# Nanobody design against Psb28

Psb28 is a small cyanobacterial protein associated with photosystem II assembly. The site addressed here combined a stretch of β-strand, a neighbouring helix and the C-terminal tail.

Target sequence: MTLTPTIEFFADLPEELSNVSLRRNPSTGIRTVVMTFDRLQAIEKFQSFTQRFNGHLRLADEEGAMEIEPSSVKFIFGGDEGDELRGAQCSFDLTENSHWERFIRFMERYAAANGMGYQDR

Starting nanobody: QVQLVESGGGLVQAGGSLRLSCAASRRLSSLNAMAWFRQAPGKEREFVAKIKLSDGSTTYGDSVKGRFTISRDNAEYLVYLQMDSLKPEDTAVYYCAANLLFNNGGREDEYVYWGQGTQVTVSS

The two are predicted to dock like this:
């Protein structure tokens, strides 16, 4: 079941990553990942996403799962009054090289499975 | 873990040429772009050139256009910077850098792997 790479805020409810930005602070060397989800699937399933979200996301592939506690979660709103929750942007730091390398392997698999970034190669 | 190793630096007379190489410790298929930056003593690091691995397109800093050429090995193991018509102002430590998936490589903080640098000195 986890051979296909997945990103989940809630168990068994995969989300579609819209964008990822990989950053390195030039002064500190700290690496930061920023993930954007333009439209969360969980909103269509749950009326109270923000009350149910426990502050973690799960990245899973053939190597197993990573539990990540983002340092920042920003919600994306839409609708006529700007009050409809649609998506989220999450950021987190990866300060240990082994965690960075594991995340890169996950992203390579996720990108391949979802056709991300390969049109520009 | 990806490591970048620069080579080919050295001392050269003005008007001369050098070719820098950058070797990555794993295949470049996971990389979006490779770039060269340089830093002269007492100055800010400056962009020199980049090559996108998807289509081979190149971008150059204004101070090196027409004199420097970035290229890659067809086997995707090495990236090169050919430096012609060298000037004393080109004296700097040259760094190879790489960005990964989904970044276009236009910002310095999008380069997540960096080499240790190689010294280029251009004498008059």
């Amino acid at each position: 079941m986890t051979l296909t790479p997945t990103i989940e805020f809630f168990a068994d409810l995969p989300e579609e990553l819209s964008n990822v930005s990989l950053r390195r602070n030039p002064s500190t060397g700290i690496r930061t990942v920023v993930m954007t989800f333009d439209r969360l699937q969980a909103i269509e399933k749950f009326q109270s996403f923000t009350q149910r979200f426990n502050g973690h996301l799960r990245l899973a592939d053939e190597e197993g799962a990573m539990e990540i506690e983002p340092s920042s979660v920003k919600f994306i709103f839409g609708g006529d009054e700007g009050d409809e929750l649609r998506g989220a942007q999450c950021s987190f730091d990866l300060t240990e090289n082994s965690h960075w390398e594991r995340f890169i392997r996950f992203m390579e698999r996720y990108a391949a499975a979802n056709g991300m970034g390969y049109q520009d190669r | 873990q990806v490591q970048l190793v620069e080579s080919g630096g050295g001392l050269v007379q003005a008007g001369g040429s050098l070719r820098l190489s950058c070797a990555a410790s794993r295949r470049l298929s996971s990389l979006n772009a490779m770039a060269w930056f340089r830093q002269a003593p007492g100055k800010e690091r400056e962009f020199v050139a980049k090559i996108k691995l998807s289509d081979g397109s190149t971008t150059y800093g204004d101070s090196v256009k027409g004199r420097f050429t970035i290229s890659r090995d067809n086997a995707e193991y090495l990236v090169y910077l050919q430096m012609d018509s060298l000037k004393p102002e080109d004296t700097a430590v040259y760094y190879c850098a790489a960005n990964l998936l989904f970044n276009n490589g236009g910002r310095e903080d999008e380069y997540v792997y960096w080499g240790q640098g190689t010294q280029v000195t251009v004498s008059s």

Residues are numbered sequentially along each chain, not by an antibody scheme, and all mutations were in the nanobody. Nothing was measured: the structures were computed, and every statement about binding is a prediction drawn from them. Each variant was built on and compared with the working design, the best one up to that point.

## 1. V112H

Nanobody V112, in CDR3, lay against target L22, R23 and W100, and its backbone hydrogen-bonded to target R31. With histidine there, the variant was expected to be a much weaker binder. It could not be placed reliably on the target, perhaps because a larger, polar ring fitted poorly into this mostly nonpolar niche.

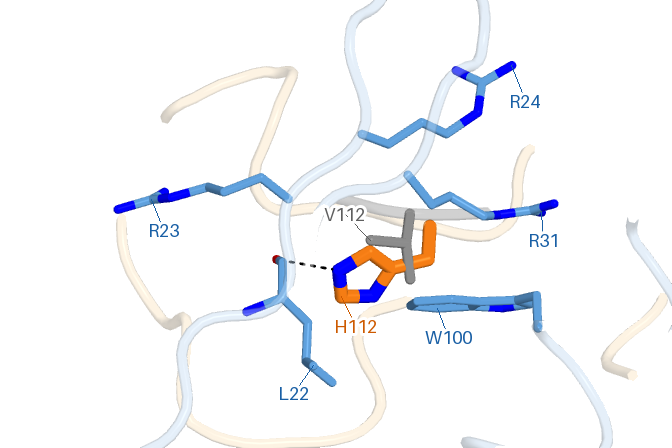
V112H beside target L22, R23, R24, R31 and W100, with the old side chain gray, the new one orange and target residues blue. Only one of the repeated predictions is pictured each time, with dashes for its possible hydrogen bonds; only those that persist from model to model count as bonds in the text.

## 2. L28I

In CDR1, L28 only grazed target R121. Its isomer, isoleucine, gave what was expected to be a stronger binder, and this became the working design. I28 made no lasting contact with the target, so the interface did not explain the gain; β-branching may have influenced the loop's shape.

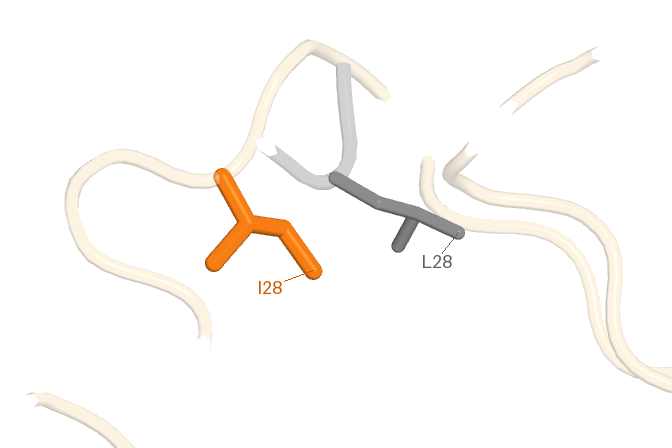
L28I, with the old binder superposed on the new pose and no target residue near enough to draw.

## 3. Y113A

Y113, at the end of CDR3, hydrogen-bonded to target W100. Trimming it to alanine was expected to make a far weaker binder. No dependable pose emerged, plausibly because both the hydrogen bond and the ring's bulk were gone.

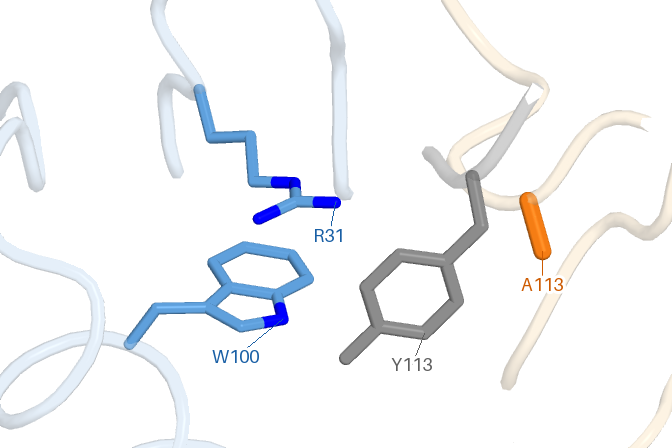
Y113A with target R31 and W100.

## 4. L100Y

CDR3 residue L100 rested on a hydrophobic patch formed by target L22 and I104. The tyrosine variant was expected to be a weaker binder. Y100 touched the same residues, so the contacts offered no clear cause, though a rigid ring might have fitted less snugly.

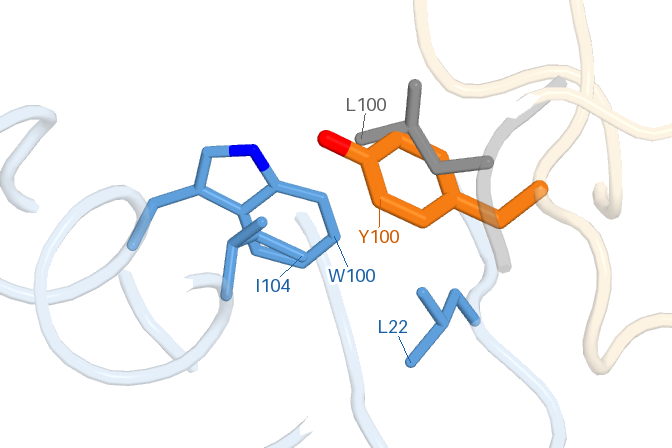
L100Y with target L22, W100 and I104.

## 5. S30R

S30 in CDR1 hydrogen-bonded to target E108 on the helix. Arginine in its place was expected to yield a weaker binder. Despite the opposite charges, R30 merely leaned on that glutamate without a salt bridge. Hydrogen bonds appeared from nanobody S29 to target E108 and from nanobody N103 to target S21, but apparently did not compensate for the serine's short, direct bond.

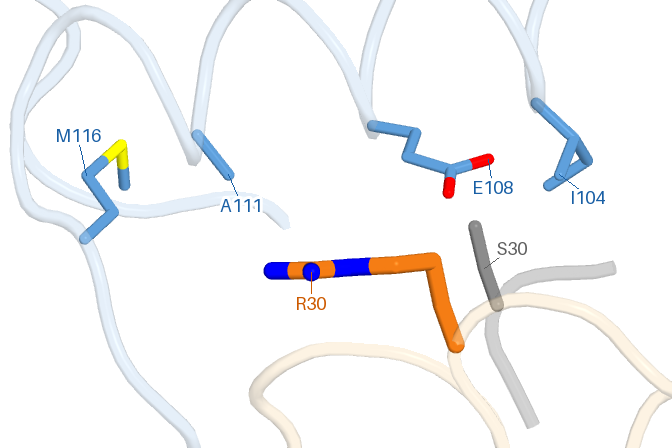
S30R with target I104, E108, A111 and M116.

## 6. L100F

Phenylalanine was next to replace L100, the leucine against target L22 and I104. A weaker binder was expected. F100 kept those contacts, as tyrosine had, which suggested that the trouble lay in the ring's size or shape rather than tyrosine's hydroxyl.

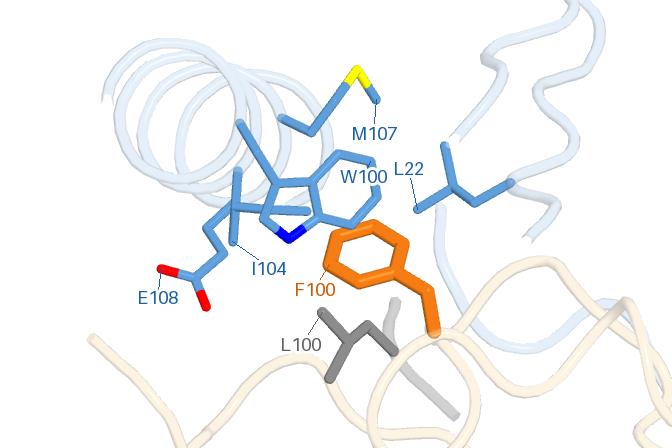
L100F with target L22, W100, I104, M107 and E108.

## 7. F102E

In the starting design, F102 of CDR3 had nestled against target V20, M116 and G117. The glutamate variant was expected to be a much weaker binder, and its position on the target was uncertain. A carboxylate is costly to bury and probably could not stand in for a ring on this largely nonpolar surface.

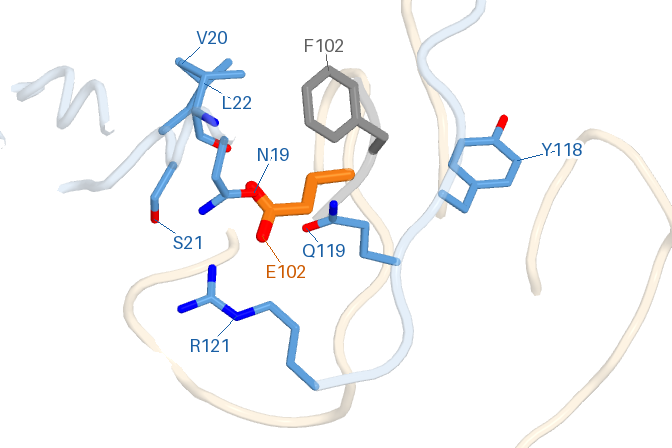
F102E superposed on the earlier design's pose, with target N19, V20, S21, L22, Y118, Q119 and R121.

## 8. R26V

R26 in CDR1 formed a salt bridge with target E101. With valine, the design was expected to be about as strong a binder as before, and the mutation was not kept. V26 had no steady partner, and nanobody F102 lost touch with target V20. The salt bridge seemed dispensable, as solvent-exposed ion pairs often are.

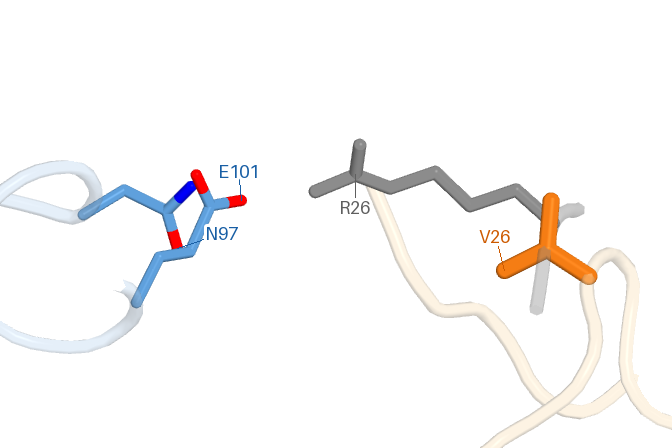
R26V with target N97 and E101.

## 9. S29P/N99R/N104R/G106D

S29 in CDR1 brushed target I104. In CDR3, N99 and G106 had no consistent contacts, while N104 lay against target D120 and R121 and hydrogen-bonded to the latter's backbone. Together, the four mutations were expected to make a stronger binder, and all entered the working design.

P29 settled on target I104, and R99 hydrogen-bonded to the backbone of target R121. R104 bonded to target N19 and lay against target R121 despite their like charges, while D106 stayed clear. Nanobody K52 and L101 also gained contact with target D120 and Y118, respectively. A better hold on the tail may have helped, but no single mutation could be credited.

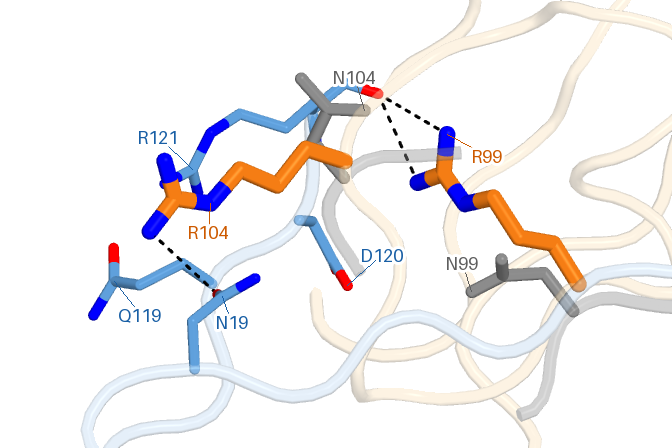
N104R and N99R with target N19, Q119, D120 and R121.

## 10. R99L/D106T/D109L/Y113F

These mutations all fell in CDR3. R99 bonded to the backbone of target R121, D106 had no regular partner, and D109 paired backbone to backbone with target R24. Y113 touched target R31 and hydrogen-bonded to target W100. The combination was expected to be a far weaker binder, with no trustworthy pose. Stripping polar groups from R99 and Y113 may have contributed, though the effects could not be separated.

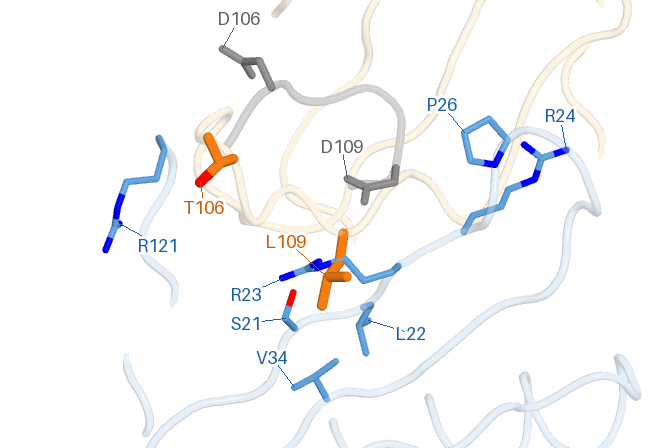
D109L and D106T superposed on the earlier design's pose, with target S21, L22, R23, R24, P26, V34 and R121.

## 11. S30H

By now, S30 hydrogen-bonded to target E108 through both its backbone and its side chain. Histidine was expected to make the nanobody a weaker binder. H30 pressed against target M107 and E108 and bonded to the glutamate's backbone instead. Nanobody F102 traded target M107 for N19 and M116, and nanobody N103 no longer rested on target L22. As with arginine, a larger residue seemed to disturb an arrangement that suited serine.

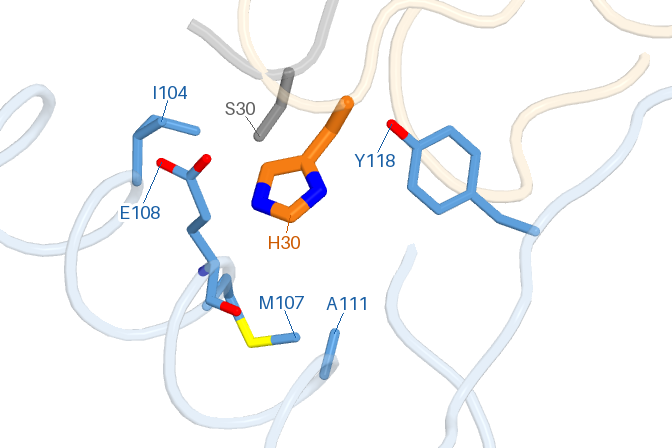
S30H with target I104, M107, E108, A111 and Y118.

## 12. L100F/F102I/D109Y/Y113A

In CDR3, L100 touched target L22, and F102 sat among target V20, L22, M107 and A111. D109 paired with the backbone of target R24, while Y113 contacted target R31 and W100. This variant was expected to be a much weaker binder, and no credible complex was predicted. L100F and Y113A had each been unfavourable alone, so little could be concluded about the other two mutations.

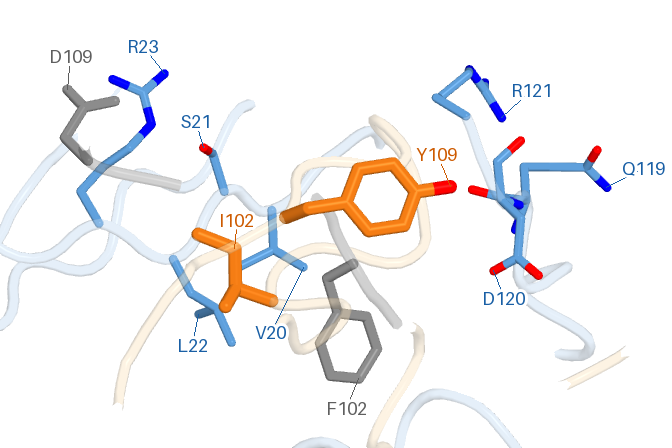
F102I and D109Y superposed on the earlier design's pose, with target V20, S21, L22, R23, Q119, D120 and R121.

## 13. R27Y

R27 in CDR1 made only glancing contact with target E108. The tyrosine variant was expected to be neither a stronger nor a weaker binder, and was set aside. Y27 remained just as peripheral, which probably explained the tolerance. Nanobody Y113 gained packing against target W100, while P29 lost its contact with target I104.

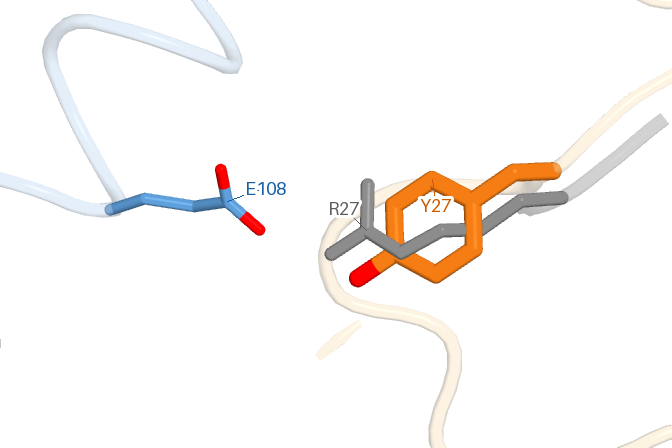
R27Y with target E108.

## 14. N103K

N103 in CDR3 lay against target L22 and hydrogen-bonded to its backbone. With lysine, a far weaker binder was expected. The model found no convincing pose. A short amide is well suited to bonding with a strand's backbone, whereas lysine probably overreached and brought positive charge near target R23.

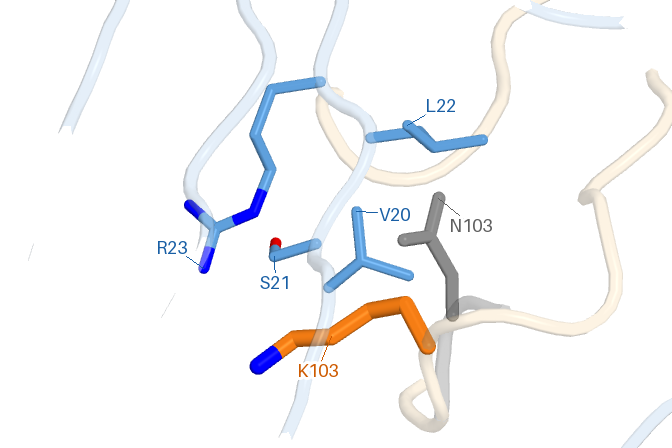
N103K with target V20, S21, L22 and R23.

## 15. G105Q

G105 in CDR3 had no persistent target contact. Glutamine was expected to give a comparable binder, so the working design stood. Q105 only skimmed target R121, suggesting room for a side chain but little to gain. Nanobody F102 picked up target E108, and nanobody N103 and E110 reached target S21, while nanobody E108 left target P26.

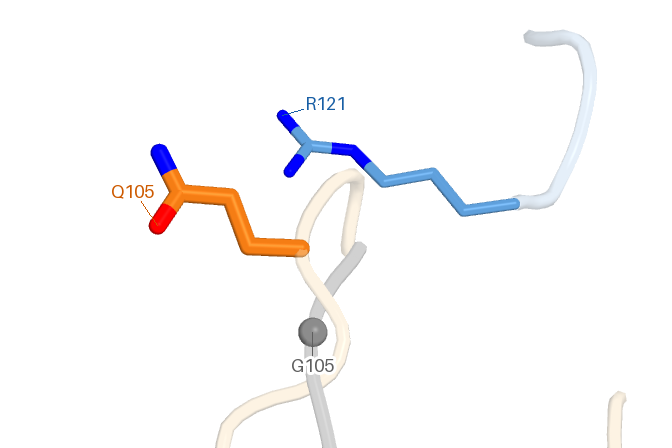
G105Q with target R121.

## 16. E108R

The nanobody's own E108, in CDR3, rested on target P26. Reversing its charge was expected to leave an equally strong binder, more or less, and the mutation was not adopted. R108 made no stable contact. Nanobody F102, D109 and E110 gained contacts, while P29, S30 and F102 lost others, so the shifts may have balanced out.

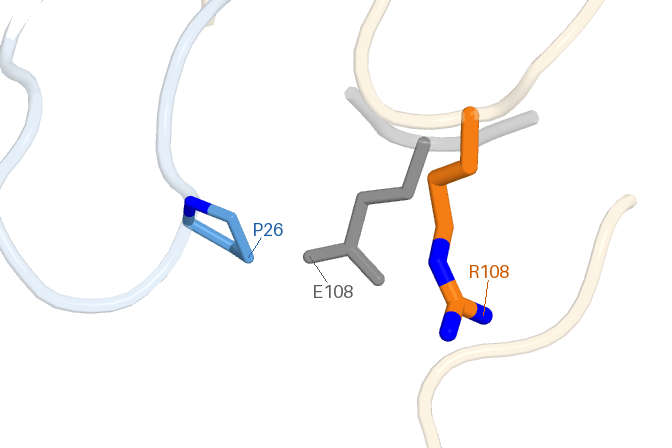
E108R with target P26.

## 17. L31I

L31 in CDR1 did not regularly touch the target. The isoleucine variant was expected to be a stronger binder and became the working design. I31 also stayed off the target, so its effect was probably indirect, perhaps through loop packing. Nanobody N32 gained a hydrogen bond to the backbone of target Y118, and the backbone of nanobody V2 bonded to target E101. S30 packed against target E108 but lost its backbone bond there, while P29 and L100 lost contact with target I104 and L22, respectively.

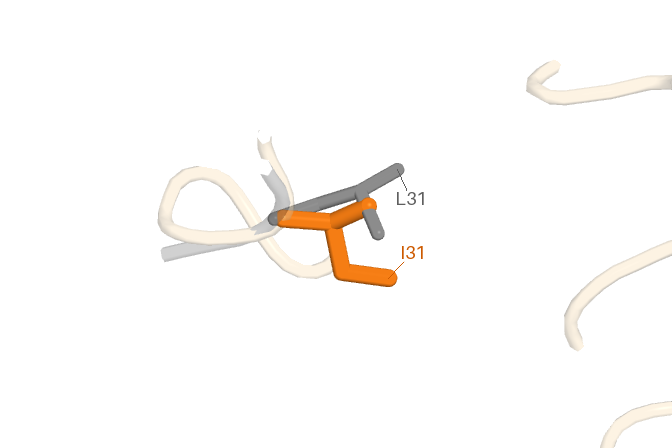
L31I, with no target residue near enough to draw.

## The final design

The best design carried L28I/S29P/L31I/N99R/N104R/G106D. It was expected to be a much stronger binder than the starting nanobody, although its predicted interface was only moderately confident.

Final nanobody: QVQLVESGGGLVQAGGSLRLSCAASRRIPSINAMAWFRQAPGKEREFVAKIKLSDGSTTYGDSVKGRFTISRDNAEYLVYLQMDSLKPEDTAVYYCAARLLFNRGDREDEYVYWGQGTQVTVSS

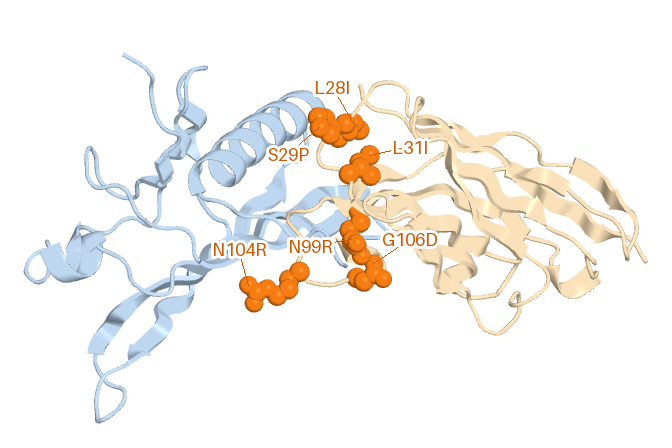
The final complex, with the target pale blue, the binder pale orange and side chains that differ from the start as orange spheres.

## What this target wants from a binder

The predictions favoured a CDR3 that covered the hydrophobic surface between strand and helix. That meant leucine at nanobody position 100 against target I104, phenylalanine at 102 against target L22, M107 and A111, and a compact valine at 112 against target L22 and W100. Short or well-placed polar groups bordered this core: nanobody N103 bonded to the backbone of target L22, Y113 to target W100, and S30 to target E108. Nanobody D109 paired with the backbone of target R24, but its side chain was never tested alone.

The favoured design also held the target's tail through backbone hydrogen bonds involving nanobody N32, K52, S54, R99 and L101, and had isoleucine at CDR1 positions 28 and 31, off the interface. Nanobody positions 26, 27, 105 and 108 tolerated the replacements tried. The predictions argued against aromatic rings at nanobody position 100, bulky residues at 30, glutamate at 102, lysine at 103, histidine at 112 and removal of the tyrosine side chain at 113.